User: The target is a heavy-metal-associated domain-containing protein from a Flavobacteriales bacterium, and the binder is a nanobody.

Target sequence: MKFIVKTTLILGFLVFSKISYAQEFSSREKLSTDLDKVEVIFKEIKDVKTAELIISSLKEIEGVKEVEIFYPHKTHAFLWIHPSVQTKTILDKLKVINIELEPKSLKN

Starting nanobody: QVQLVESGGGLVQAGGSLRLACIASGRTISFYAMAWFRQAPGKEREFVAAIRNVGDTTYYGESVKGRFTISRDNAKNTVYLQMNRLKPEDTAVYFCAATLGFDGDGLTPEEVNFWGQGTQVTVSS

Predicted complex (target, then binder):
Amino acid sequence: MKFIVKTTLILGFLVFSKISYAQEFSSREKLSTDLDKVEVIFKEIKDVKTAELIISSLKEIEGVKEVEIFYPHKTHAFLWIHPSVQTKTILDKLKVINIELEPKSLKN
Amino acid sequence: QVQLVESGGGLVQAGGSLRLACIASGRTISFYAMAWFRQAPGKEREFVAAIRNVGDTTYYGESVKGRFTISRDNAKNTVYLQMNRLKPEDTAVYFCAATLGFDGDGLTPEEVNFWGQGTQVTVSS
Repeated sequence: MKFIVKTTLILGFLVFSKISYAQEFSSREKLSTDLDKVEVIFKEIKDVKTAELIISSLKEIEGVKEVEIFYPHKTHAFLWIHPSVQTKTILDKLKVINIELEPKSLKN
Repeated sequence: QVQLVESGGGLVQAGGSLRLACIASGRTISFYAMAWFRQAPGKEREFVAAIRNVGDTTYYGESVKGRFTISRDNAKNTVYLQMNRLKPEDTAVYFCAATLGFDGDGLTPEEVNFWGQGTQVTVSS
């Protein structure tokens, strides 16, 4: 009875974790087996220093190959990333440096 | 703050060659597309050449294609313009330019984040 309750609780936790909707990029395009292209739109980039910080910070993530920002004339950027790179990892890095994406950069 | 300093300008006979260099300080150019523009007296700044930071793809204005070569050395924080078979029509002030993004065939002056001071190139007949 204790073993069945423990097993059920662990399975239920894993099932709930799996069915929770994770955010995805709205424009994640597969280019090859090893490369995805993502377009993101930043809420605001106030200056060139901030744009450089975003580029350098995202390139620290393993699997992020290149980052291109079109400051100041466009609000979007391109990320070239390995398919294993999760949206959450990118969002967590941006949160650490206090950068927000426009809602339309993400699904759901 | 990025500072761009051009060098290598001067007077040259038609048919000759010059190599311009643009040395950046304050920031690395590896995040930037780098470009050259030129301005002849009484004319607007004209796009000459660009090199992307992503893949190092190069682009040229029609009037210089096949004669000019842009290149970059990120370790030296420097961009170059090799100018061959110079014509009197190439006489202008040449400006180094840096922009974070570049995804088209041409770069407009409004897209440029930083400009150099310019270096004079004069091609005599």

How does this design sit?

Expert: All structures and binding effects here are computed, not measured. Numbering runs sequentially along each chain, with no antibody scheme.

The binder's CDR1 meets a target helix: Arg27 and Tyr32 bond to target Glu52, while Phe31 rests against Glu52, Ile55 and Ser56. In CDR2, Arg52 forms a salt bridge with target Glu68, and Val54 lies over target strand residues Glu66, Glu68 and Trp80. CDR3 spans target Val48 and the loop from Phe70 to Lys74, with binder Gly101 hydrogen-bonding to target Ile69, backbone to backbone.

User: How does the first step, N113I, look for binding?

Expert: Promising: predicted binding improves, so it is carried forward. In CDR3, Asn113 hydrogen-bonds to the backbone of target Tyr71. Isoleucine gives that up to nestle against target Val48, Tyr71 and Pro72, a patch that probably suits a nonpolar side chain better.

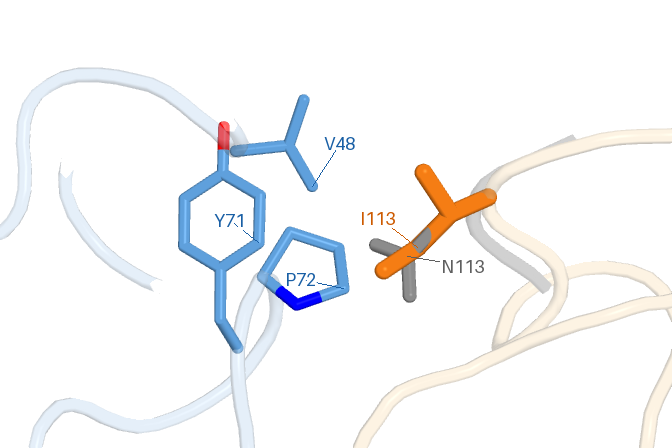
N113I near target Val48, Tyr71 and Pro72, with the old side chain gray, the new one orange and target residues blue. Each close-up shows one of several predicted models, with close polar atoms joined by dashes; some don't hold up in repeat predictions, and the text doesn't count them.

User: Would you keep the L100F variant or drop it?

Expert: Keep it; modelled binding improves. CDR3's Leu100 touches only target Tyr71, whereas phenylalanine also reaches Val48, Ala51, Glu52 and Ile55, apparently filling the space between helix and loop. Binder Ile113 loses target Val48, but binder Asn53 gains a hydrogen bond to the target's Val67 backbone.

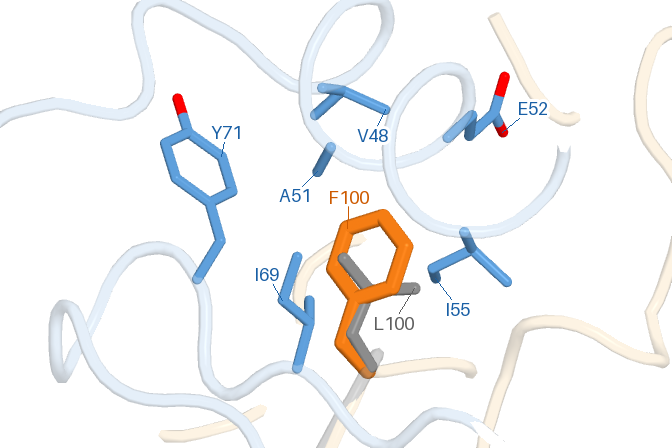
L100F among target Val48, Ala51, Glu52, Ile55 and Tyr71.

User: Is binding lower or higher after N53K?

Expert: Lower, by prediction, so Asn53 stays. This CDR2 lysine preserves the bond to target Val67, lies against Glu66 and Glu68, and adds a salt bridge with Glu66. Binder Tyr32 loses its packing against target Glu52, but the contacts don't clearly explain the decline.

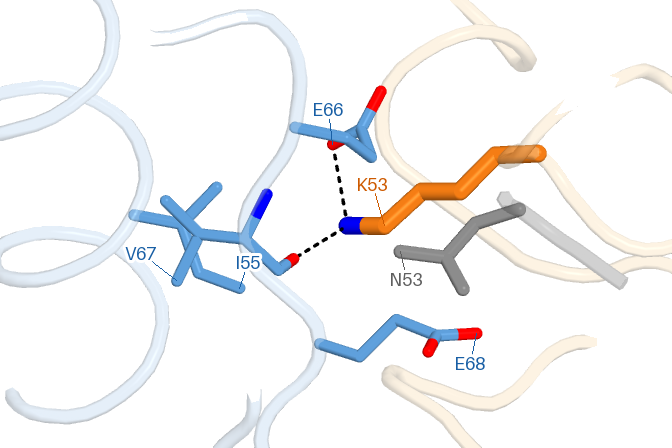
N53K beside target Glu66, Val67 and Glu68.

User: Is G101N worse at binding than the best design so far?

Expert: Yes, it is predicted to be far worse. Asparagine contacts target Glu68 and Phe70, hydrogen-bonding to Glu68, but glycine's backbone bond with Ile69 disappears. Binder Arg52 and Asn53 lose their bonds too. A side chain here probably stops CDR3 from closely approaching the target strand.

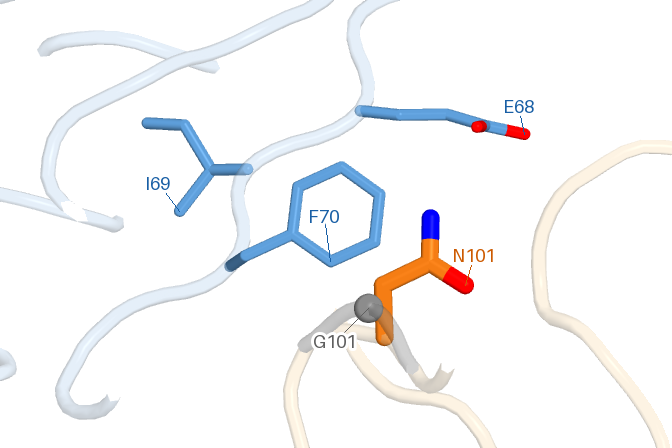
G101N beside target Glu68, Ile69 and Phe70.

User: Is binding gained or reduced with Y32W+F100Y?

Expert: Sharply reduced in the model. Binder Tyr32 bonds to target Glu52, while the bulkier tryptophan finds no lasting contact. Binder Tyr100 gains a hydrogen bond to Glu52 and touches target Ile69, but loses Ala51. Binder Phe31 also leaves target Ser56. Neither replacement can be blamed alone, and both are dropped.

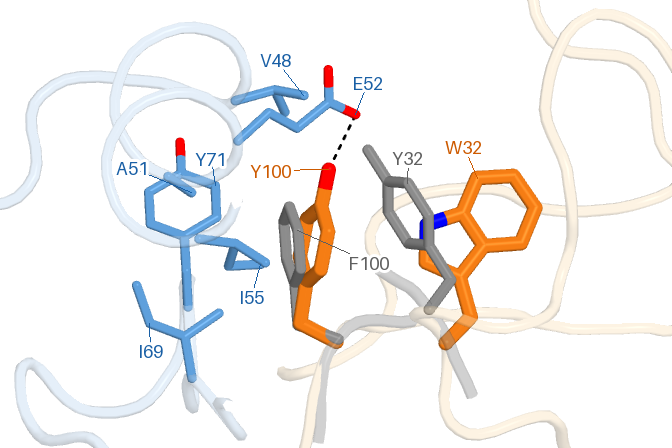
Y32W+F100Y near target Ala51, Glu52, Ile69 and Tyr71.

User: What consequence does V54D have for binding?

Expert: Predicted binding becomes much weaker. Binder Val54 covers target Glu66, Glu68 and Trp80; aspartate holds none of them, plausibly because the glutamates repel its negative charge. Binder Asn53 shifts its hydrogen bond from target Val67 to Glu66.

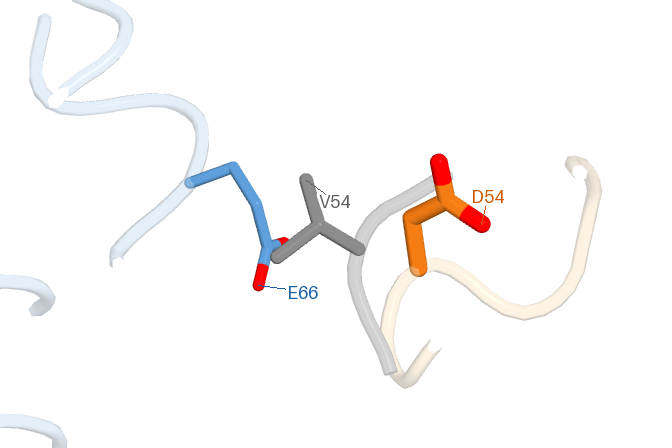
V54D near target Glu66, with the old binder laid onto the new pose.

User: How does G101Y+E110Y look?

Expert: Very poor; computed binding deteriorates greatly. Binder Tyr101 leans on target Glu68 and Phe70 but forfeits the Ile69 backbone bond. CDR3 position 110 only grazes target His73, before and after. Losing the glycine is the likelier cause, though this pair doesn't isolate it.

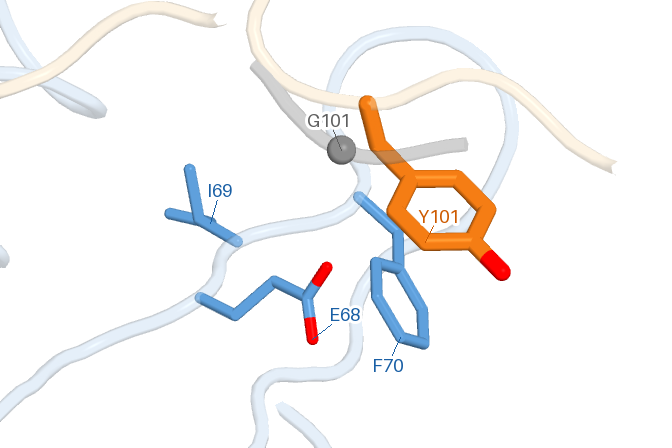
G101Y beside target Glu68, Ile69 and Phe70.

User: Keep F100I or drop it?

Expert: Drop it; predicted binding suffers badly. Isoleucine retains target Val48, Ala51 and Tyr71 and adds Ile69, but lets go of Glu52 and Ile55. Binder Asn53 loses its bond as well. Being hydrophobic seems insufficient here without the ring's reach and flat shape.

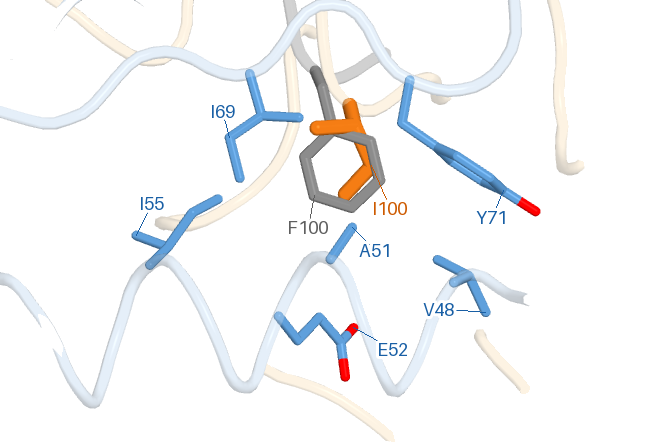
F100I among target Val48, Ala51, Ile55, Ile69 and Tyr71.

User: Is binding lower or higher after N53G+E111L?

Expert: Lower in the prediction, so neither is kept. Binder Gly53 lacks asparagine's bond to target Val67, while CDR3's Leu111 settles against target His73, which glutamate merely brushes. The added packing may not repay the lost bond, but the effects aren't separated.

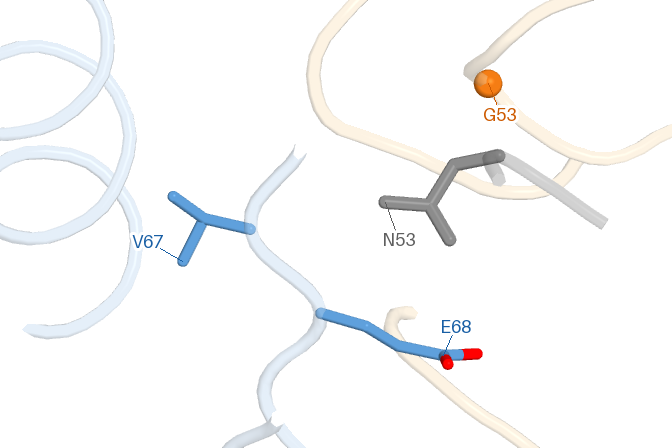
N53G near target Val67 and Glu68.

User: Is N53I+F100Y worse than the best design so far?

Expert: Yes, modelled binding is worse. Binder Ile53 touches target Glu66, but its side chain cannot hydrogen-bond to Val67. Binder Tyr100 bonds to target Glu52 and gains Ile69, yet loses Val48, as does binder Phe114. Either replacement could be responsible.

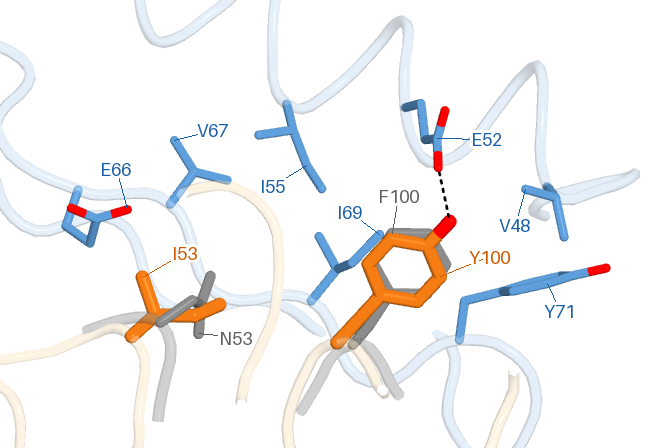
N53I+F100Y near target Val48, Glu52, Glu66 and Val67.

User: Is binding gained or reduced with G101V?

Expert: Greatly reduced, by prediction. Valine meets target Glu68 and Phe70 at the expense of the Ile69 backbone bond, and binder Arg52 and Asn53 lose their bonds. Even a modest nonpolar side chain appears to crowd this spot.

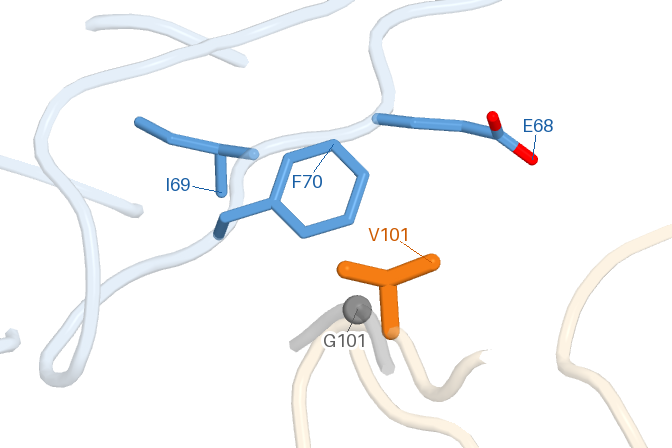
G101V beside target Glu68, Ile69 and Phe70.

User: What does R27H+D103S do to binding?

Expert: Predicted binding becomes stronger, making this the best design so far. In CDR1, His27 stays against target Glu52, with a hydrogen bond replacing arginine's salt bridge. In CDR3, Ser103 likewise trades aspartate's salt bridge with target Lys74 for a hydrogen bond. Neutral partners may cost less to pull from water, but the contacts don't establish why the pair helps or which replacement matters.

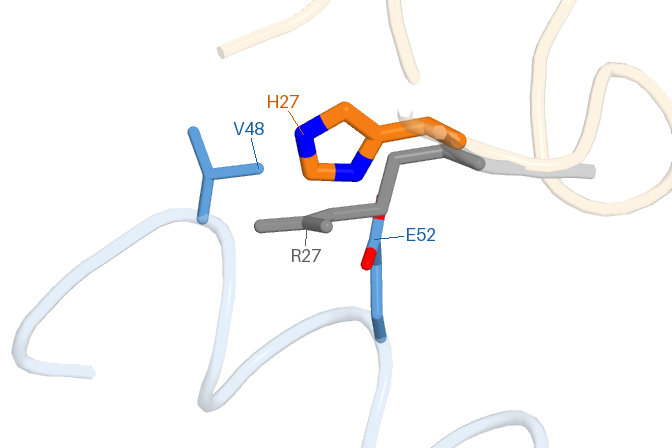
R27H near target Val48 and Glu52.

User: How does G101N+E110N look on that design?

Expert: Very poor, with predicted binding falling steeply. Binder Asn110 preserves a backbone hydrogen bond to target His73. Binder Asn101 touches only target Phe70, losing the Ile69 bond, and CDR2's grip on target Val67, Glu68 and Trp80 loosens. That pattern points toward position 101.

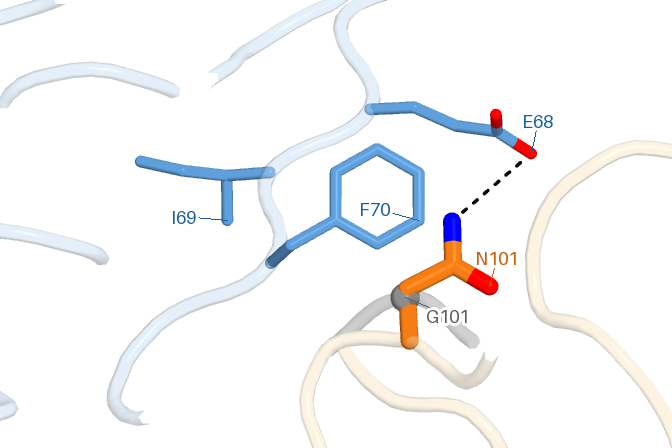
G101N beside target Glu68, Ile69 and Phe70.

User: Would you keep V54F+G101N?

Expert: Drop it; computed binding is far weaker. Binder Phe54 keeps valine's contacts with target Glu66 and Trp80 but loses Glu68. Binder Asn101 bonds to Glu68 instead of target Ile69. Since G101N is costly alone, this says little about phenylalanine at 54.

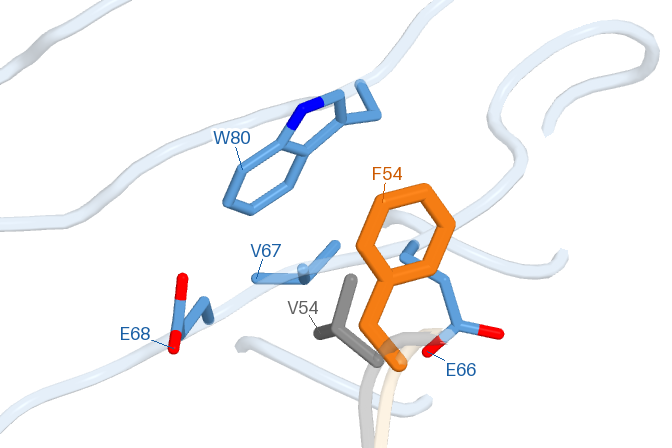
V54F near target Glu66, Glu68 and Trp80.

User: Is binding lower or higher after N53K+G101N?

Expert: Much lower in the model. Binder Lys53 holds target Val67 and forms a salt bridge with Glu66, but binder Asn101 exchanges the Ile69 bond for contact with target Phe70. Binder Arg52 and Ser103 also lose their bonds. The added charge pair doesn't rescue the design.

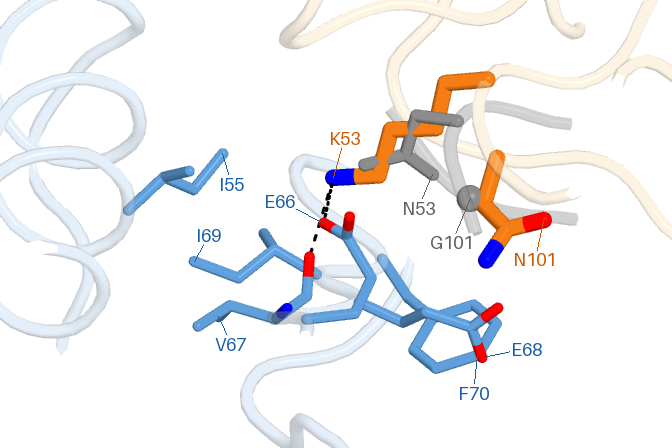
N53K+G101N along target Glu66, Val67, Glu68, Ile69 and Phe70.

User: Is N53D+F100Y worse than the best design so far?

Expert: Yes, it is predicted to be far worse, although its placement is too uncertain to assign contacts. Binder Asp53 might be repelled by target Glu66 and Glu68, but that is conjecture, and Tyr100 could contribute.

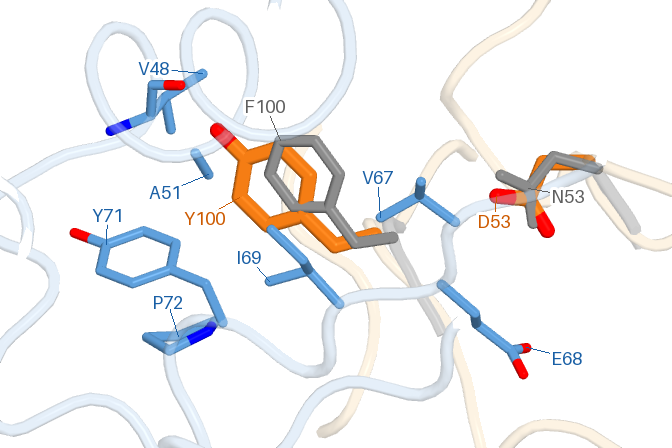
N53D+F100Y near target Val48, Val67, Glu68 and Tyr71, with the variant laid onto the earlier design's pose.

User: Is binding gained or reduced with G101N alone on the current design?

Expert: Heavily reduced, by prediction, so glycine stays. Asparagine again touches target Phe70 and loses the Ile69 backbone bond, while CDR2 slips from target Val67, Glu68 and Trp80. This replacement is enough to produce the disruption seen with G101N+E110N.

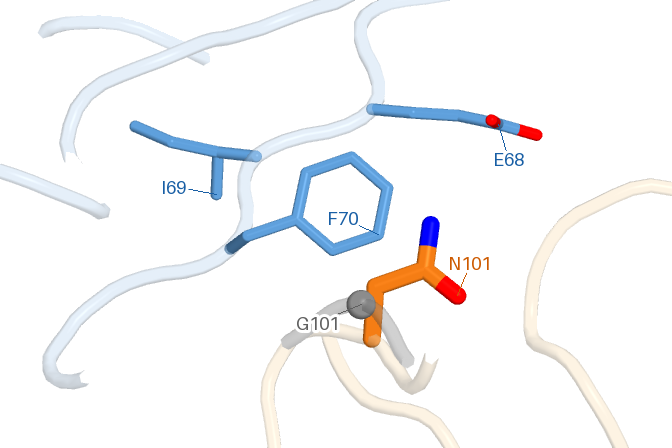
G101N beside target Glu68, Ile69 and Phe70.

User: Which design comes out best overall?

Expert: The one carrying R27H+L100F+D103S+N113I. It is predicted to bind far better than the start, with a confidently modelled interface.

Final sequence: QVQLVESGGGLVQAGGSLRLACIASGHTISFYAMAWFRQAPGKEREFVAAIRNVGDTTYYGESVKGRFTISRDNAKNTVYLQMNRLKPEDTAVYFCAATFGFSGDGLTPEEVIFWGQGTQVTVSS

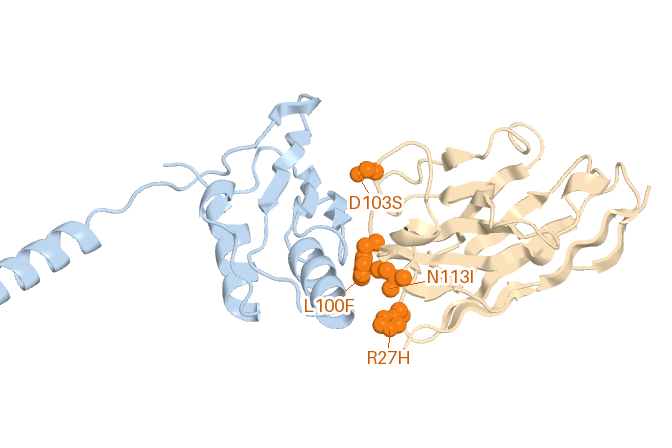
The final complex, with the target pale blue, the binder pale orange and side chains that differ from the start as orange spheres.

User: What does this target want from a binder?

Expert: The predictions favor a CDR3 with phenylalanine at 100, between the target's helix and Tyr71, and glycine at 101, pairing with the target's Ile69 backbone. Nonpolar isoleucine at 113 suits target Tyr71 and Pro72.

In CDR2, they favor asparagine at 53 for the target's Val67 backbone and valine at 54 over target Trp80, with Arg52 pairing with target Glu68. In CDR1, Phe31 and Tyr32 cover the helix around target Glu52. His27 and Ser103 are favored as a pair, hydrogen-bonding to target Glu52 and Lys74 respectively.

The predictions argue against a side chain at binder position 101, isoleucine at 100, lysine at 53 and negative charge at 54. Tyrosine at 100 appears only in poorer combinations, so its own effect is unsettled. An extra salt bridge is no guarantee of better predicted binding; close fit and intact backbone bonds seem to matter more.